Target, DNA polymerase III subunit chi from unclassified Mesosutterella (possibly one domain of it): MQQIDFHFNVGSRLQYACLFVRKVWRMGKSVAVWSSDSARLADFNRRLWAFDDLSFIPHAMAGSKDAQEARVVLSEDPSRLPDSDVLLLLDESVPPGFEQLFERFDRVVDIVSSVPEETAAARARYKIYRKLNCPLKAYDQGSR

Starting design, a 93-residue minibinder: DDDEEAKEILMFINDMPQFFKFVKNIAELSPGRLKKIANLVKDAIFYLKKELKDLNKSDSKLAKKVEEFLFEMMILYNKLKKRIKEMEKEEKQ

This is the structural model for those sequences.
Amino acid sequence: MQQIDFHFNVGSRLQYACLFVRKVWRMGKSVAVWSSDSARLADFNRRLWAFDDLSFIPHAMAGSKDAQEARVVLSEDPSRLPDSDVLLLLDESVPPGFEQLFERFDRVVDIVSSVPEETAAARARYKIYRKLNCPLKAYDQGSR
Amino acid sequence: DDDEEAKEILMFINDMPQFFKFVKNIAELSPGRLKKIANLVKDAIFYLKKELKDLNKSDSKLAKKVEEFLFEMMILYNKLKKRIKEMEKEEKQ
Repeated sequence: MQQIDFHFNVGSRLQYACLFVRKVWRMGKSVAVWSSDSARLADFNRRLWAFDDLSFIPHAMAGSKDAQEARVVLSEDPSRLPDSDVLLLLDESVPPGFEQLFERFDRVVDIVSSVPEETAAARARYKIYRKLNCPLKAYDQGSR
Repeated sequence: DDDEEAKEILMFINDMPQFFKFVKNIAELSPGRLKKIANLVKDAIFYLKKELKDLNKSDSKLAKKVEEFLFEMMILYNKLKKRIKEMEKEEKQ
């Protein structure tokens, strides 16, 4: 049984995503990261190398030689994502084939900042999540 | 000098395959050698993470080689840290 976690009002989407991956990786768990936006995915890849001088999180793009050994794998193509504990979504839309895709993961995580464009796209994704037969939990990160 | 920096980075990552030979023998290493090697690997990671920030803008081919090497170094570092923690637990028994 999968669960969808929706984190909203974060300060910086990609910075929060880096901190989230670090937390999951430190728990000994694996993360698949999806975005259809190749520029955003490349930016996230760079941030994972650099966001914390003391964090050493091995990660790889799907299809690279290192991807088979990585517990954190990034892809533009959801069919190339490995089975993992967590699916992290970094896109404006839900992934194609999401109904079957989400069943492959224990948790699906979505992150949205308070930037109006992100909020608008996220409302459409949240409506889709509410129609799924799985638990959906929303976490307001702005109250801190 | 960007050309000299790129040459130094390439020499660094091309010479380090010898360093990977230590991975085969982690279980046989003394605690002192494990900690020394872990510090050297940590320093290499810091150096390459710093260089990678500039390379993503100026030389994407070298940046990709550095990322692949960073991946291997981080795997090695995590194995070393795990082994060091195991030896510290063994000493308490």

The site comprises a helical stretch of the target bearing R46, W49 and A50, the following loop with D52, D53, S55, F56 and P58, and nearby residues through A70. The binder faces it with helices 2 and 3. All structures and effects on binding are computed rather than measured. Each design adds a binder replacement to the working design, the best so far, and is compared with it.

With K53F, predicted binding stays about where it was. In helix 2, K53 only grazes target A50, and phenylalanine finds no lasting contact, so little is lost or gained.

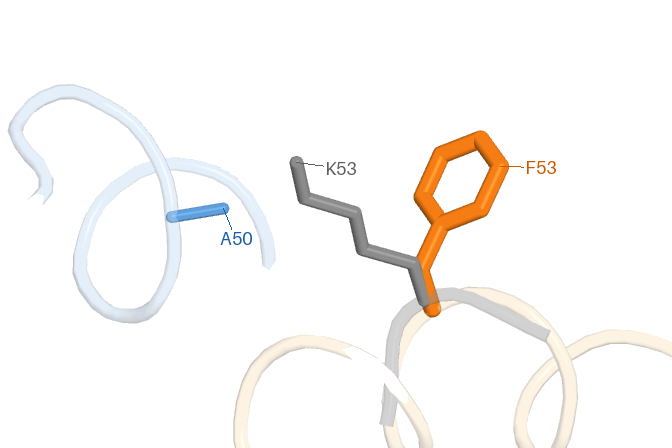
K53F beside target A50, with the old side chain in gray, the new one in orange and target residues in blue. The close-ups each come from a single predicted structure, whose polar contacts are dashed; the text counts only contacts that most of the models share.

The K49V variant is predicted to perform on par with the working design. K49, also in helix 2, hydrogen-bonds to the backbone of target W49, D52 and S55, whereas valine rests against target A50. The new nonpolar contact may offset the lost bonds, but the replacement is not kept.

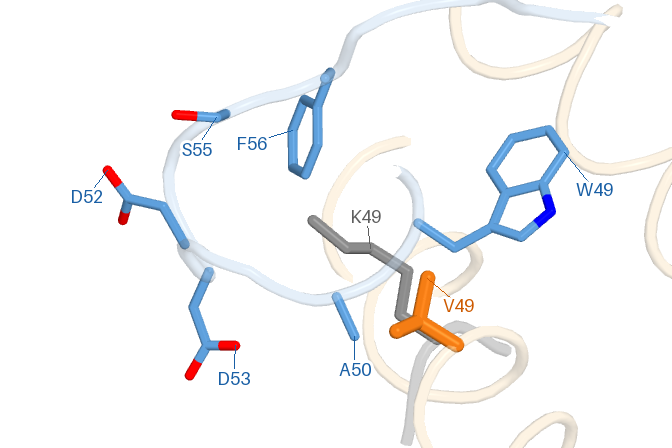
K49V with target W49, A50, D52, D53, S55 and F56.

K53R appears highly beneficial to predicted binding. Where lysine skims target A50, arginine lies against it, hydrogen-bonds to its backbone and forms a salt bridge with target D53. Its longer reach and broad guanidinium group probably allow what neither lysine nor phenylalanine achieves. Binder L52 also gains contact with target R46, including a backbone hydrogen bond. This becomes the working design.

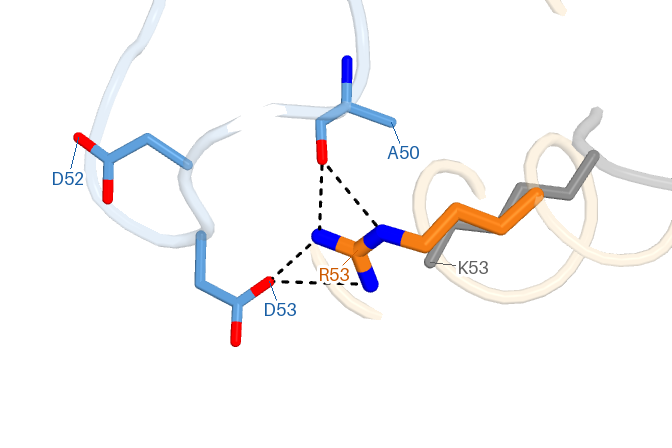
K53R with target A50, D52 and D53.

When it comes to L52N, predicted binding gets much worse. The helix 2 leucine sits against target R46 and W49, and with asparagine the complex cannot be modelled reliably. A small polar amide is probably a poor cover for the tryptophan ring and the arginine's aliphatic stem.

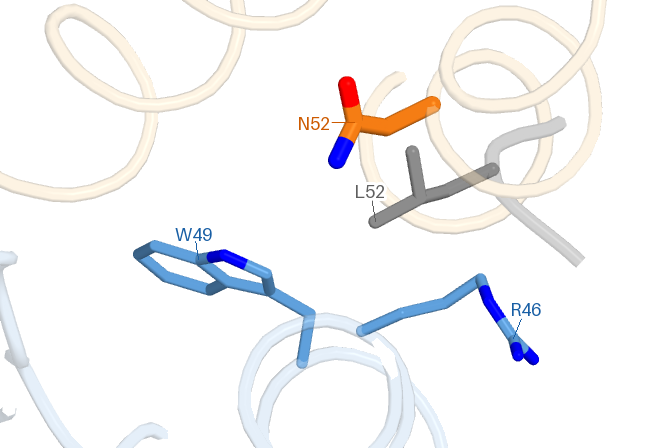
L52N with target R46 and W49.

The L70F variant is predicted to perform far worse than the working design. L70 touches target W49 from helix 3, and the variant yields no dependable binding arrangement. The larger ring may be hard to accommodate in this design, though no contacts are available to confirm that.

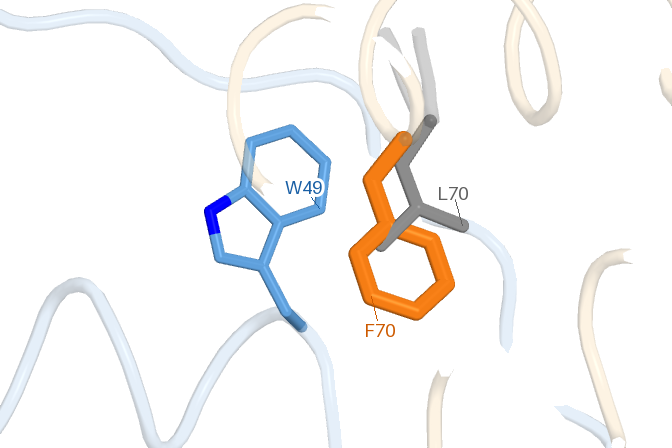
L70F beside target W49.

E67M appears inconsequential for predicted binding and is not kept. In helix 3, E67 forms a salt bridge with target R46 and touches W49. Methionine lies against both, and binder K49 gains a hydrogen bond to target S55. These gains may balance the lost charge pair.

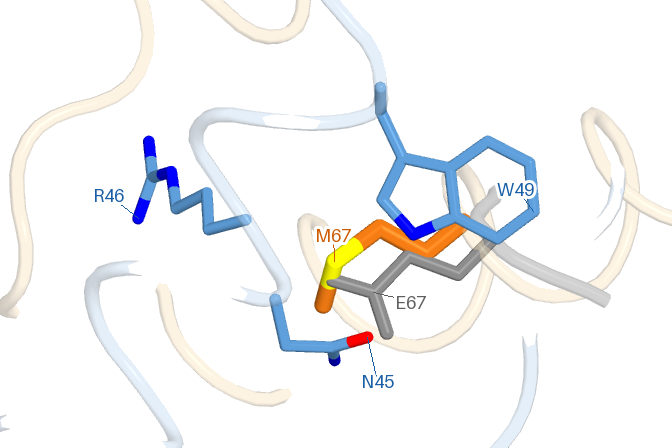
E67M with target N45, R46 and W49.

With M74L, predicted binding falls sharply. M74, in helix 3, nestles among target W49, F56, I57 and P58, while the leucine variant has no reliable placement. Both side chains are hydrophobic, which suggests that methionine's length and flexibility matter here.

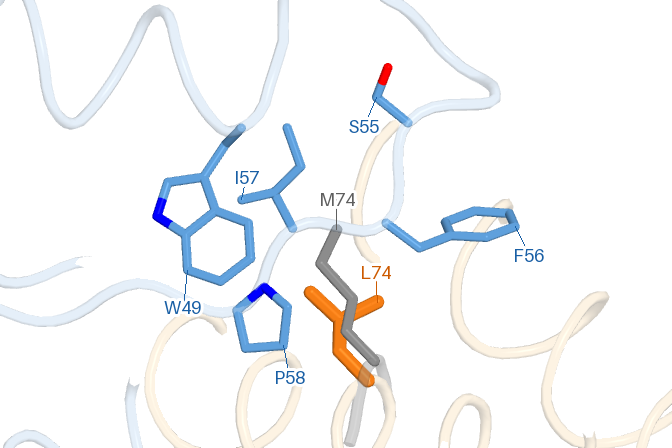
M74L with target W49, S55, F56, I57 and P58.

The A63M variant is predicted to outperform the working design. The helix 3 alanine scarcely reaches target R46, whereas methionine settles against it, plausibly covering the arginine's nonpolar portion. Binder N78 also picks up contact with target W25. The working design now carries K53R+A63M.

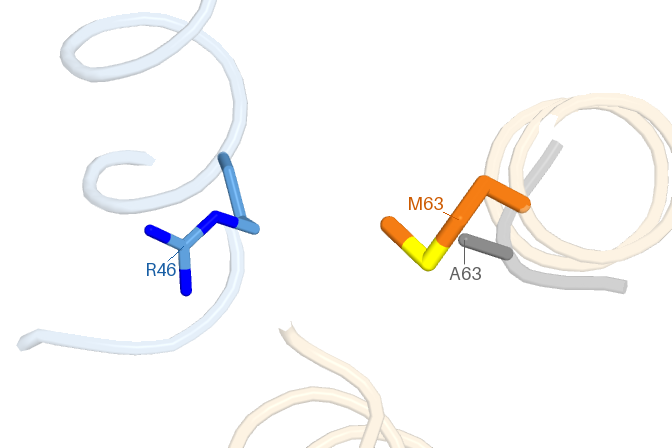
A63M beside target R46.

V66I appears to make little difference to predicted binding and is dropped. Neither side chain at this helix 3 position keeps contact with the target, so the extra carbon has no evident partner.

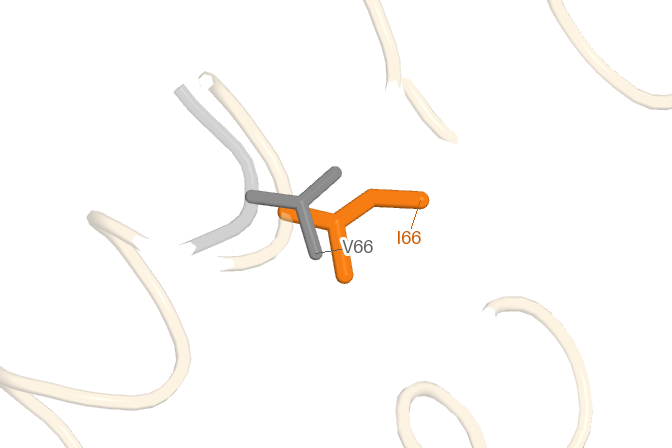
V66I, with no target residue close enough to be drawn.

With F71D, predicted binding gets much worse. From helix 3, F71 spans target W49, P58, H59, D66, E69 and A70, and the aspartate variant gives no trustworthy complex. The replacement removes a broad aromatic surface and would put negative charge near the acidic target D66 and E69, and either change could be responsible.

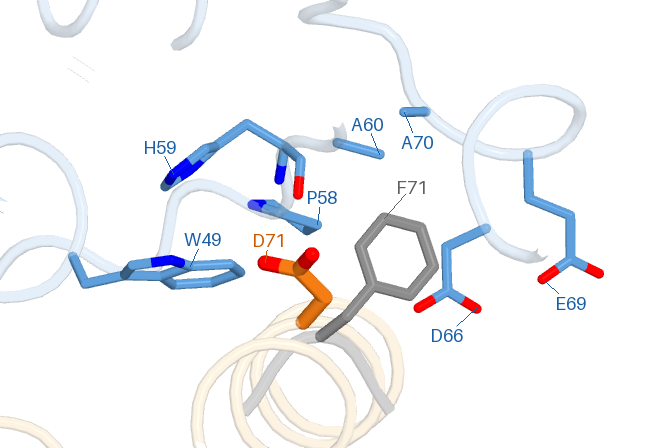
F71D laid onto the earlier design's pose, with target W49, P58, H59, A60, D66, E69 and A70.

The M74S variant is predicted to fall far short of the working design. Serine retains methionine's contacts with target F56 and P58 but loses W49 and I57, and binder E67 also leaves target W49. Together with the leucine result, this suggests that the position needs a long, adaptable hydrophobic chain.

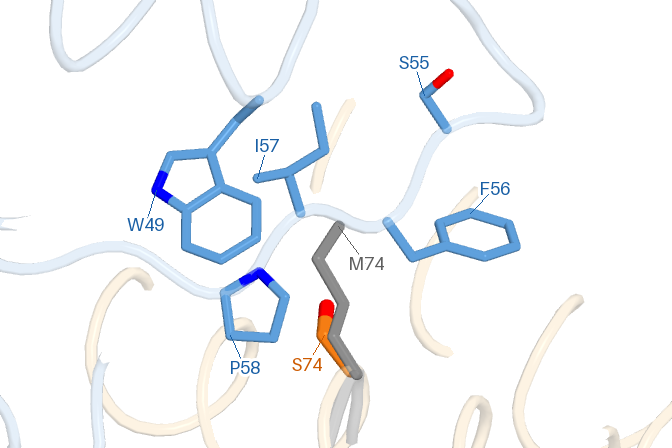
M74S with target W49, S55, F56, I57 and P58.

K49M appears strongly detrimental to predicted binding. Lysine's hydrogen bonds to the backbone of target D52, D53 and S55 give way to nonpolar contacts with target W49, A50 and F56. Binder R53 also loses its salt bridge to target D53. Since valine is tolerated before R53 is introduced, lysine may matter chiefly by supporting that bridge, although the two tests differ in both side chain and background.

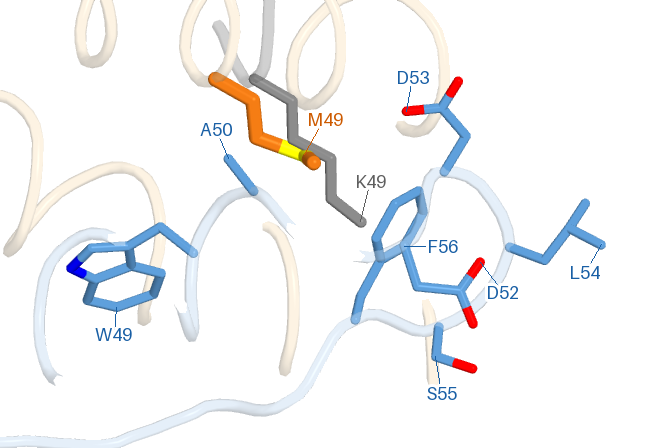
K49M with target W49, A50, D52, D53, L54, S55 and F56.

When L70F is tried again, now alongside A63M, predicted binding gets better. Phenylalanine keeps leucine's contact with target W49 and adds F56, joining the two aromatic residues. Binder L55 gains contact with target R46, while binder K42 leaves target F56. Only A63M separates this design from the earlier L70F variant, so M63 may steady an arrangement that has room for the ring. The working design becomes K53R+A63M+L70F.

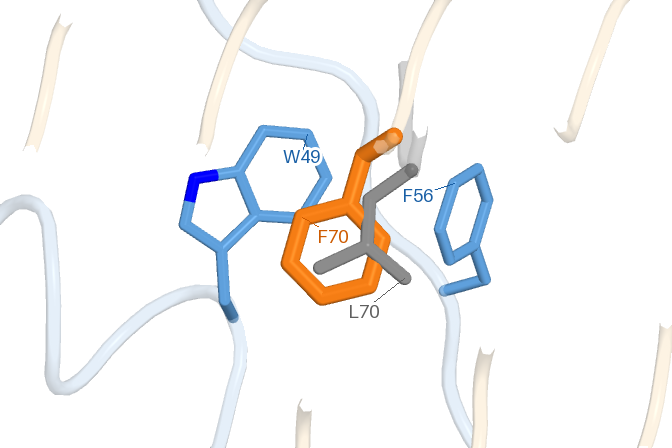
L70F with target W49 and F56.

The E67A variant is predicted to perform far worse than the working design. E67 now lies against target A60 and D66, despite the latter's like charge, and hydrogen-bonds to target S64 and the M61 backbone. With alanine, no reliable complex emerges. Given the tolerance of methionine in an earlier background, side-chain length may matter as much as charge.

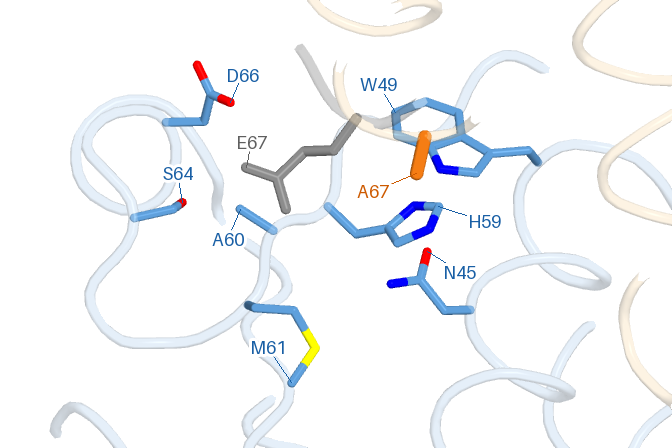
E67A laid onto the earlier design's pose, with target N45, W49, H59, A60, M61, S64 and D66.

S58R appears very damaging to predicted binding. In the loop between binder helices 2 and 3, serine hydrogen-bonds to the backbone of target A42 and touches R46. Arginine holds no lasting contact, and binder L52 loses its backbone bond to target R46 and its contact with W49. A bulky positive side chain probably suits this spot beside a target arginine poorly.

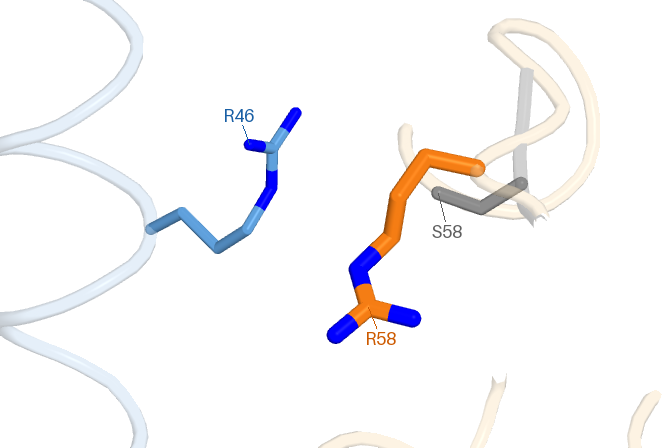
S58R with target R46, the old binder laid onto the new pose.

With N14K, predicted binding drops steeply. Neither residue at this helix 1 position maintains contact with the target, yet binder L52 loses its packing against target R46 and W49. The effect seems indirect, and the contacts do not reveal its cause.

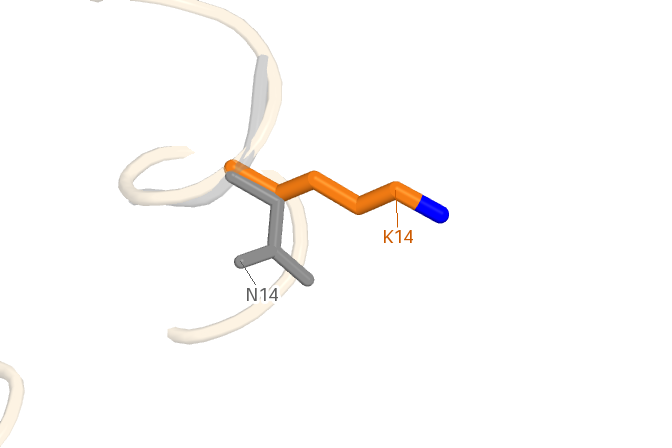
N14K, the old binder laid onto the new pose, with no target residue close enough to be drawn.

The best design overall is K53R+A63M+L70F, which has a confidently modelled interface and is predicted to bind far better than the starting design.

Its sequence: DDDEEAKEILMFINDMPQFFKFVKNIAELSPGRLKKIANLVKDAIFYLKKELRDLNKSDSKLMKKVEEFFFEMMILYNKLKKRIKEMEKEEKQ

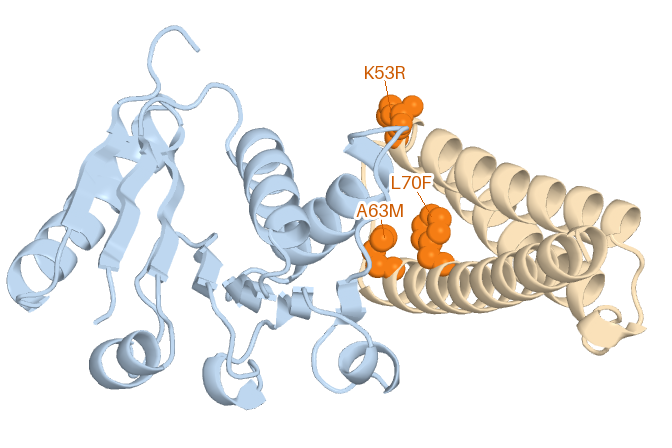
The final complex, with the target in pale blue, the binder in pale orange and the side chains that differ from the start as orange spheres.

Against this target, the predictions favor hydrophobic coverage of target W49, F56 and P58, bordered by polar contacts. On the binder, that means leucine at 52, an aromatic ring at 71, flexible methionine at 74 and phenylalanine at 70, the last only once methionine at 63 lies against target R46. They favor arginine at binder 53 to reach target D53, with lysine at 49 bonding to the target loop's backbone. Binder 67 appears to need a long side chain, with glutamate supplying hydrogen bonds, and binder 58 suits a small hydrogen-bonding serine.

The predictions disfavor small polar or acidic replacements at binder 52, 71 and 74, leucine at 74, alanine at 67, arginine at 58, and methionine at 49 once R53 is present. Positions outside the interface also call for care, since V66I is neutral in the models while N14K is costly.